# Nanobody design against the RelE toxin

The target was RelE, an addiction module toxin from the Parcubacteria group, and the sequence used may be one domain of the protein.

Target sequence: MKIVILFTVHTFLDKLDAPVRSEAYKLLDLLEQYGHSLSMPVAKPIGGGLWELRLTGRPQIRMLYSFCDGFPVVVIALQKQRSALPQSAIELAKRRFSEYCK

Starting nanobody (VHH): QVQLVESGGGLVQAGGSLRLSCAASGRYFYPPIMGWFRQAPGKEREIVGAIRIPKGRTYYADSVRGRVTISRDYAQNTVYLQMNSLKPEDTAVYYCAARDSASSGLPPKPEEYDYWGQGTQVTVSS

The predicted pose of the binder on its target:
């Protein structure tokens, strides 16, 4: 299954320490392999067709994605600092996805 | 940071063909829009064509329409510009560019591209 990450996601990942970046890419590899079948604990639906890849530990990394014509598009990566995702990040993810998949 | 590197330029006789490549560094990097530009000596940089991903919609400048094709190899993270029926007027430095937003039309204005390659020289002899 083809997977896409936006440049801003790639830039975020490049700034991570190498061990954390390696773990983030392992999650992306799982997403590429399983697509819609990927579920908890590594992927969580967060509503509106949006999904969250979950890197636990320190730092906690979240990558938000949705599906365009059946393939995942990762539109945001962030370091989670609170128990809930910022609403602004969710809104930005939805906007970026809508702009990409048209 | 993402880097774009063009390759495949060189000397070719008029009527010939050449395929340029634009490799992007980084896994899974697929910007929503990629473009090809060229700049001949003493002239302004001009668009050759652009592609909107993921739907594959393309735009080609009138000067090259029917003679070029833009394509993408997802496995190699590479975009191609296939040029056929080359003319001496196609002699230029060719650049690839990427835009990390699909909010503009196709093609984006030159100032809307976020990243540029270093360019590759194409010379078409008569």
């Amino acid at each position: 299954m083809k997977i896409v990450i936006l440049f801003t996601v790639h830039t975020f990942l490049d700034k991570l320490d190498a061990p954390v970046r390696s773990e983030a890419y392992k999650l992306l590899d799982l997403l590429e392999q399983y697509g819609h079948s990927l579920s908890m604990p590594v992927a969580k639906p967060i509503g509106g067709g949006l999904w969250e890849l979950r890197l636990t530990g320190r730092p906690q990394i979240r990558m938000l994605y949705s599906f365009c014509d059946g393939f995942p598009v990762v539109v945001i990566a962030l370091q989670k600092q609170r128990s809930a995702l910022p609403q602004s990040a969710i809104e930005l993810a939805k906007r970026r996805f809508s702009e990409y998949c048209k | 940071q993402v880097q774009l590197v063009e390759s495949g330029g060189g000397l070719v006789q008029a009527g010939g063909s050449l395929r340029l490549s634009c490799a992007a560094s980084g896994r899974y990097f697929y910007p929503p829009i990629m473009g090809w530009f060229r700049q001949a000596p003493g002239k302004e940089r001009e668009i050759v064509g652009a592609i909107r991903i993921p739907k594959g919609r393309t735009y080609y400048a009138d000067s090259v329409r029917g003679r070029v094709t833009i394509s993408r190899d997802y496995a190699q993270n590479t975009v191609y510009l296939q040029m056929n029926s080359l003319k001496p007027e196609d002699t230029a430095v060719y650049y690839c560019a990427a835009r990390d937003s699909a909010s503009s039309g196709l093609p984006p204005k030159p100032e809307e591209y976020d990243y540029w390659g270093q360019g590759t020289q194409v010379t078409v002899s008569s």

The site brought together the target's N-terminal stretch, its C-terminal end, and nearby helix and strand surfaces. All structures here, and every gain, loss or tie, came from computation and not from experiment. Residues are numbered sequentially along each chain, not by an antibody scheme. The starting nanobody had no reliably predicted binding position.

## Round 1: Y28N/D100W

With Y28N in CDR1 and D100W in CDR3, the design ranked worse than the start, and both changes were dropped. Neither design had a dependable placement on the target, so contacts could not explain the difference.

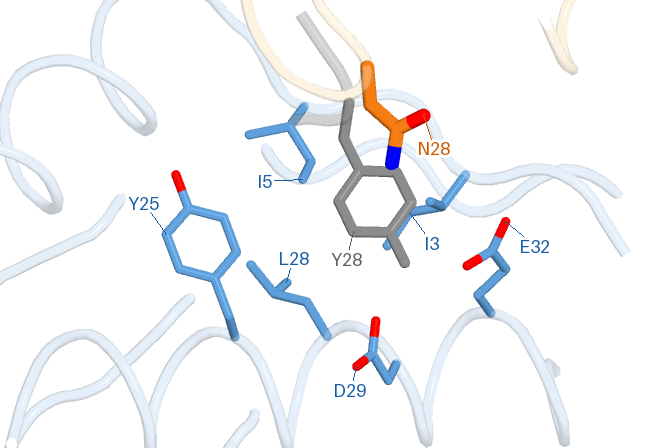
Y28N near target I3, I5, Y25, L28, D29 and E32, with the old side chain gray, the new one orange and target residues blue. Each close-up shows one of several predicted models, with close polar atoms joined by dashes; only those that persist from model to model count as bonds in the text.

## Round 2: Y28L

Y28L alone was also inferior to the start by the score. Leucine kept some hydrophobic bulk without the ring or hydroxyl, but the placement remained uncertain and offered no explanation. Tyrosine stayed.

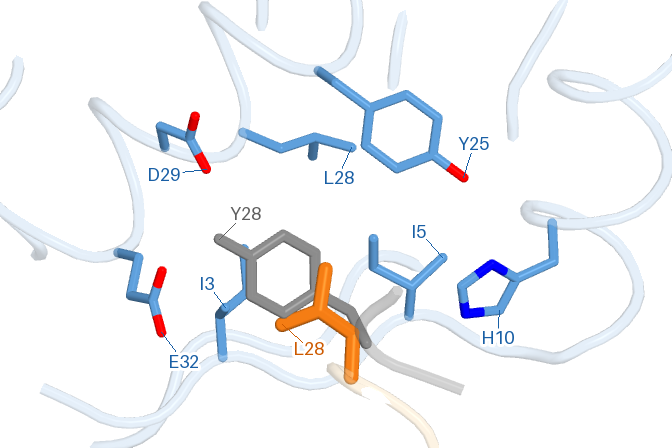
Y28L near target I3, I5, H10, Y25, L28, D29 and E32.

## Round 3: D100V/S103G

The CDR3 pair D100V/S103G improved the modelled interface greatly and was carried forward. The nanobody now had a well-defined position, with its V100 against target F7 and its G103 grazing target K102. Valine plausibly suited an aromatic neighbour better than charged aspartate had, while glycine may have freed the loop. Neither change was tested alone.

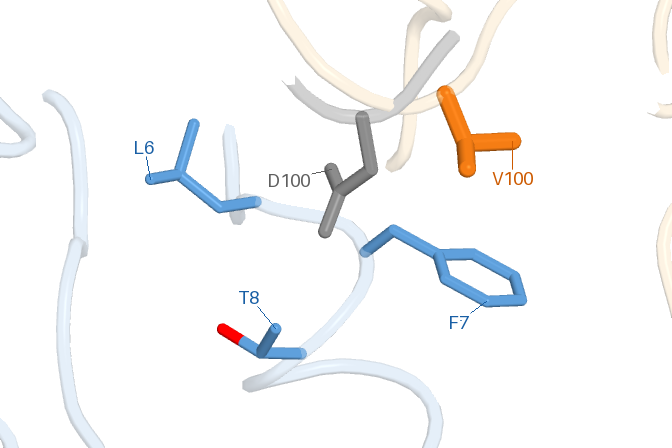
D100V near target L6, F7 and T8.

## Round 4: P32Y

P32Y in CDR1 ranked far worse than the best design so far and was discarded. The proline had rested against target Y100, whereas the variant could not be placed reliably. Tyrosine may have been too large, or the loop may have needed proline's rigidity.

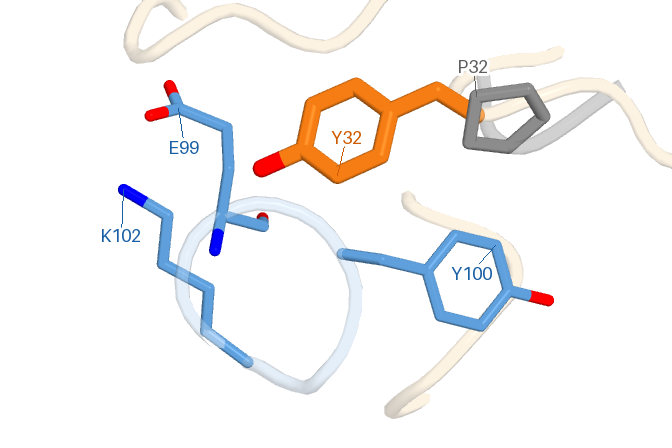
P32Y laid onto the earlier design's pose, near target E99, Y100 and K102.

## Round 5: Y28F/P54R

Under Y28F/P54R the modelled interface deteriorated sharply, leaving no clear binding position, and the pair was dropped. Binder Y28 had nestled among target I3, I5, Y25, L28 and E32. It had also hydrogen-bonded to D29 and E32, and backbone to backbone with I5. Binder P54, in CDR2, had lain against target Y100. Phenylalanine lacked a hydroxyl for the acidic residues, and arginine added bulk and charge, so either could have been responsible.

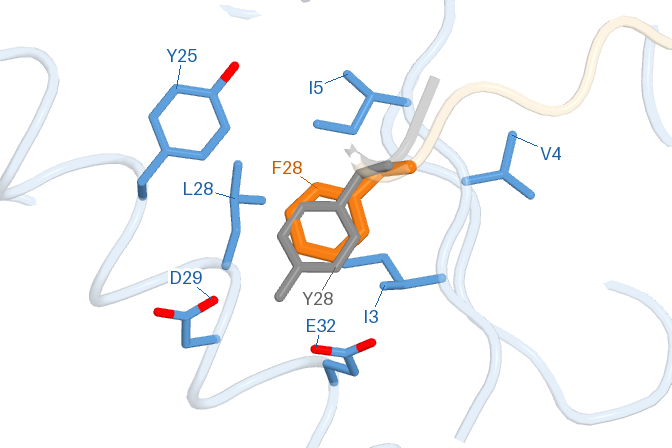
Y28F near target I3, V4, I5, Y25, L28, D29 and E32.

## Round 6: Y28N/A102E

Y28N/A102E was far inferior by the score and was not kept. The placement again became uncertain. Asparagine probably could not fill the space occupied by binder Y28. In CDR3, A102 had lightly touched target E99 and Y100, so glutamate risked repulsion from E99. The two effects could not be separated.

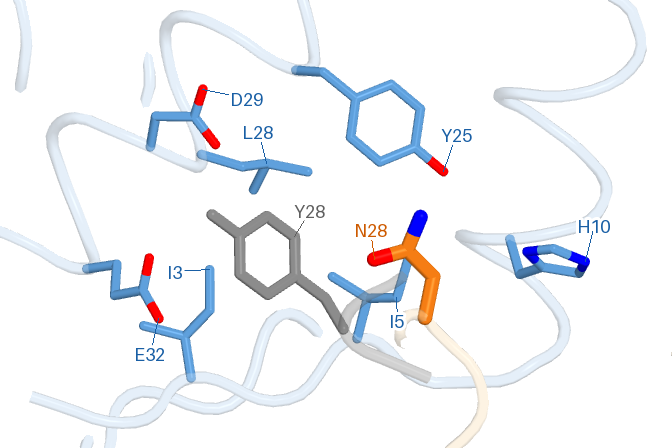
Y28N laid onto the earlier design's pose, near target I3, I5, H10, Y25, L28, D29 and E32.

## Round 7: P54G

P54G in CDR2 ranked better and became the best design so far. The proline's contact with target Y100 gave way to a faint one between glycine and target M1, and the nanobody shifted. Binder F29 gained contact with target H10, while binder Y30 left target K2 and binder P32 left target Y100. Binder R52 also no longer sat close to the like charge of target K102. A more flexible loop may have allowed this rearrangement and eased the repulsion.

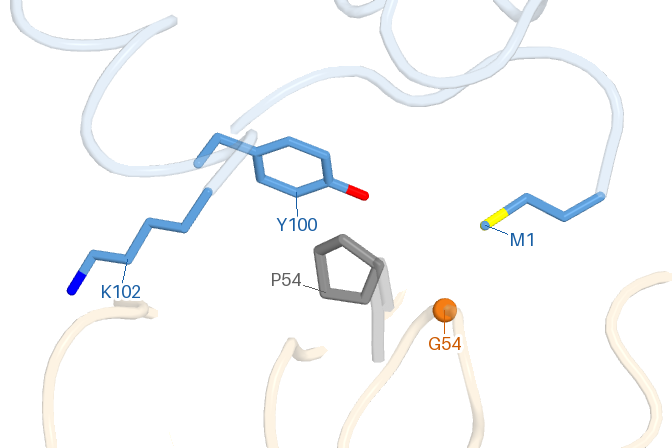
P54G near target M1, Y100 and K102.

## Round 8: R27V/G103Q

The modelled interface deteriorated badly with R27V/G103Q, and both changes were set aside. In CDR1, R27 had lain along target Y25 and formed a salt bridge with target D29, which valine could not do. Glutamine added a side chain where binder G103 had skimmed target K102. Either change might explain why the variant had no settled position.

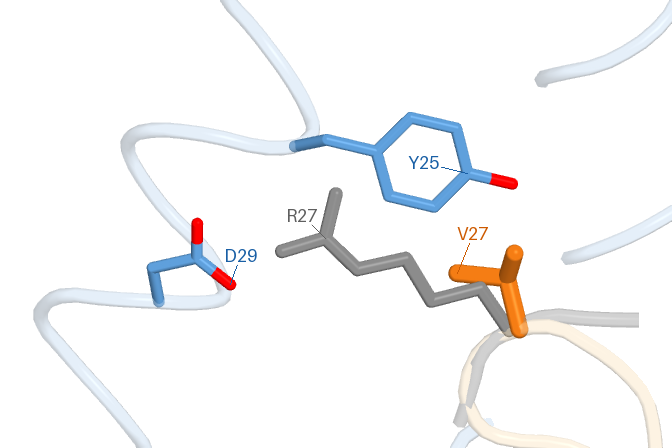
R27V near target Y25 and D29.

## Round 9: I33A

I33A in CDR1 ranked far worse and was discarded. The isoleucine had made no consistent contact with the target, so direct contacts did not explain why the placement became unreliable. It may have supported the loop from within the nanobody.

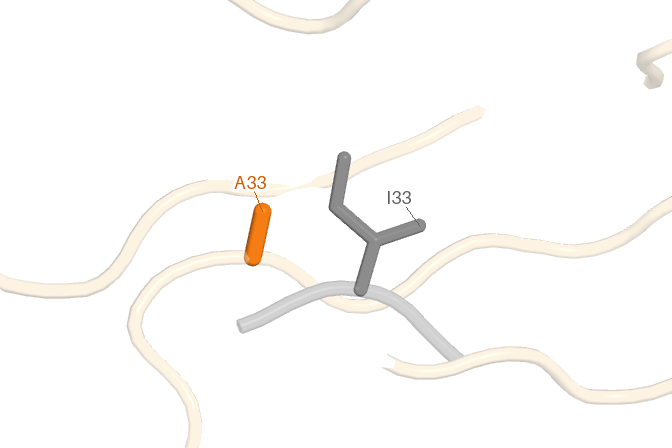
I33A, with no target residue close enough to be drawn.

## Round 10: S104G

S104G in CDR3 left the ranking essentially unchanged. Neither serine nor glycine touched the target consistently, which fitted a position outside the interface. Serine was retained.

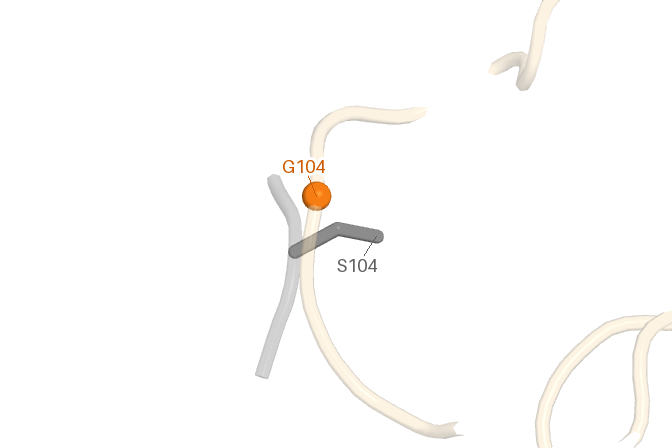
S104G, with no target residue close enough to be drawn.

## Round 11: F29L

By the score, F29L in CDR1 was far inferior, and it was dropped. The phenylalanine had contacted target I5, L6, F7 and H10, but with leucine no dependable position emerged. Hydrophobicity alone was apparently insufficient, and this patch probably needed the broad, flat ring.

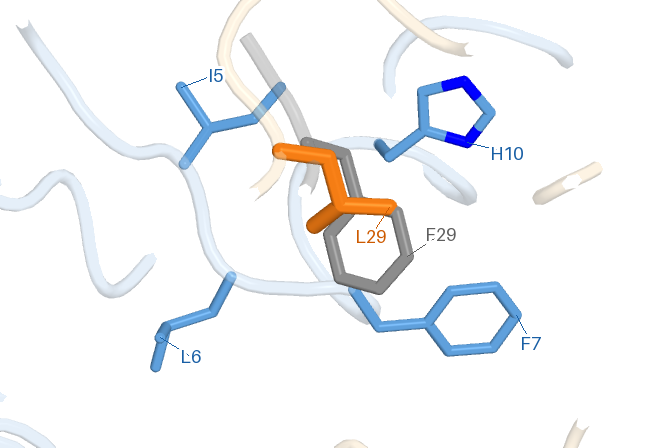
F29L near target I5, L6, F7 and H10.

## Round 12: G26E

G26E in CDR1 ranked much worse, so glycine stayed. It had only brushed target H10, yet the variant lost its defined placement. Glutamate may have crowded that spot or disfavoured a backbone turn that glycine allowed.

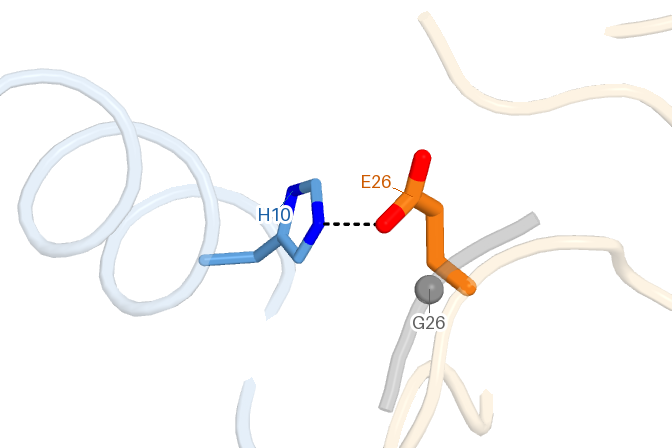
G26E near target H10.

## Round 13: I53G

The modelled interface improved with I53G in CDR2, which was carried forward. Isoleucine had rested on target M1, whereas glycine lightly touched target Y100 and K102. Binder R52 now lay against target K102 and hydrogen-bonded to its backbone. Binder P32 regained target Y100, although binder Y115 lost target F7. Removing the branched side chain probably let CDR2 settle against the target's C-terminal end.

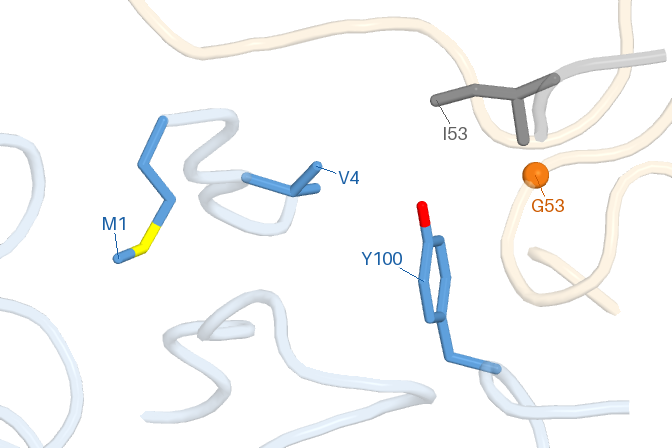
I53G near target M1, V4 and Y100.

## Round 14: Y28S

Y28S ranked far worse than the best design so far and was not kept. The variant had no trustworthy placement. Serine offered a hydroxyl but lacked the ring that had lain among target I3, I5, Y25 and L28, and it was probably too short to reach target D29 and E32. This single change suggested that binder Y28 was an anchor.

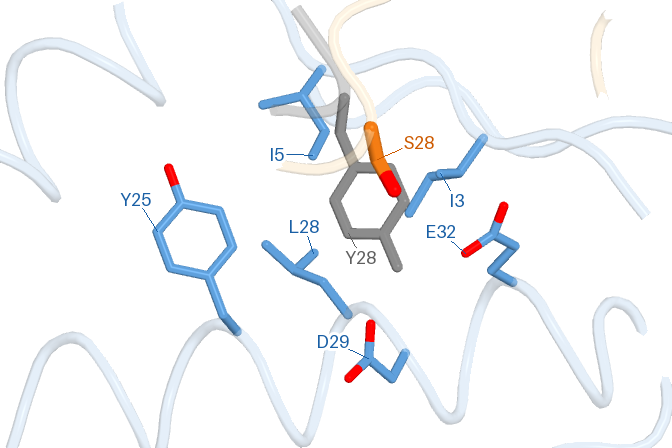
Y28S near target I3, I5, Y25, L28, D29 and E32.

## Round 15: Y30N/V100R

Y30N in CDR1 with V100R in CDR3 was much inferior by the score, and both were discarded. The new side chains still met target V4 and F7, respectively, and binder Y74 and Y115 gained contacts with those same residues. However, binder R52 lost its packing and hydrogen bond with target K102, and the backbone of binder G103 lost its hydrogen bond to target E99. More polar side chains on hydrophobic partners may have disturbed the fit, though neither change was isolated.

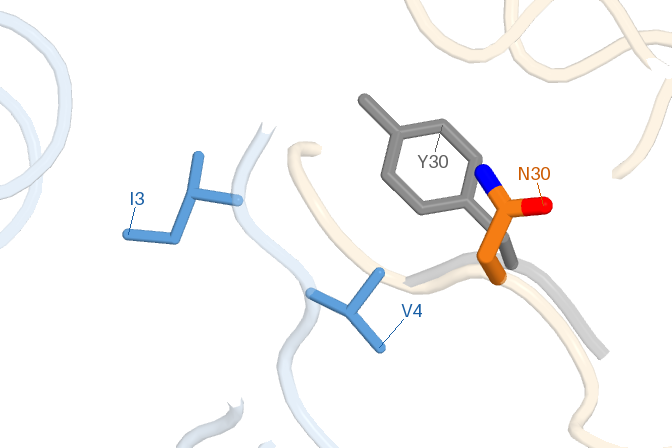
Y30N near target I3 and V4.

## Round 16: G53D

With G53D the modelled interface deteriorated markedly, and glycine was retained. Aspartate replaced light contacts with a salt bridge to target K2 and a hydrogen bond to target Y100. But binder R52 lost both interactions with target K102, and the backbone of binder G54 lost its hydrogen bond to target Y100. As with isoleucine, a side chain here seemed to hinder the neighbouring contacts.

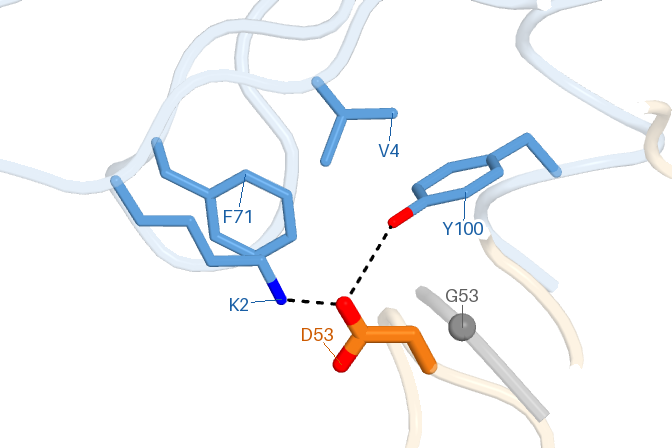
G53D near target K2, V4, F71 and Y100.

## Final design

The best design overall came from round 13 and carried I53G/P54G/D100V/S103G. It ranked far better than the start and had a confidently predicted interface.

Final sequence: QVQLVESGGGLVQAGGSLRLSCAASGRYFYPPIMGWFRQAPGKEREIVGAIRGGKGRTYYADSVRGRVTISRDYAQNTVYLQMNSLKPEDTAVYYCAARVSAGSGLPPKPEEYDYWGQGTQVTVSS

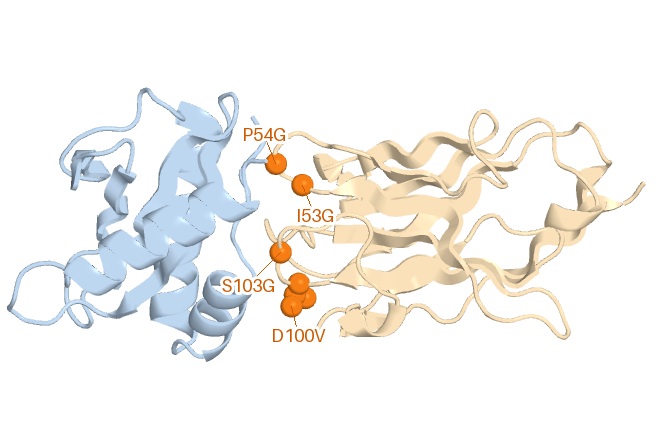
The whole final complex, with the target pale blue, the binder pale orange and side chains that differ from the start as orange spheres.

## What this target wants from a binder

The predictions favoured an aromatic CDR1 along the target's N-terminal stretch. Binder Y28 combined a ring for the hydrophobic patch around target I5 with a hydroxyl suited to target D29 and E32. Binder F29 covered target I5 through F7 and H10. Beside these, binder R27 supplied a positive charge for target D29, Y30 met target V4, and compact P32 met target Y100.

At the target's C-terminal end, the models favoured glycines at binder 53 and 54, apparently leaving room for hydrogen bonds involving the backbone. Binder R52 bonded to the backbone of target E99 and K102, while binder K55 paired its backbone with K102 and formed a salt bridge with target D69. In CDR3, the favoured combination put hydrophobic V100 on target F7 and small A102 and G103 beside target E99.

The predictions argued against shrinking binder Y28, F29 or the apparently supporting I33, and against enlarging G26, P32 or G53. They also cautioned against adding a salt bridge at the cost of the hydrogen bonds that held CDR2 to the target.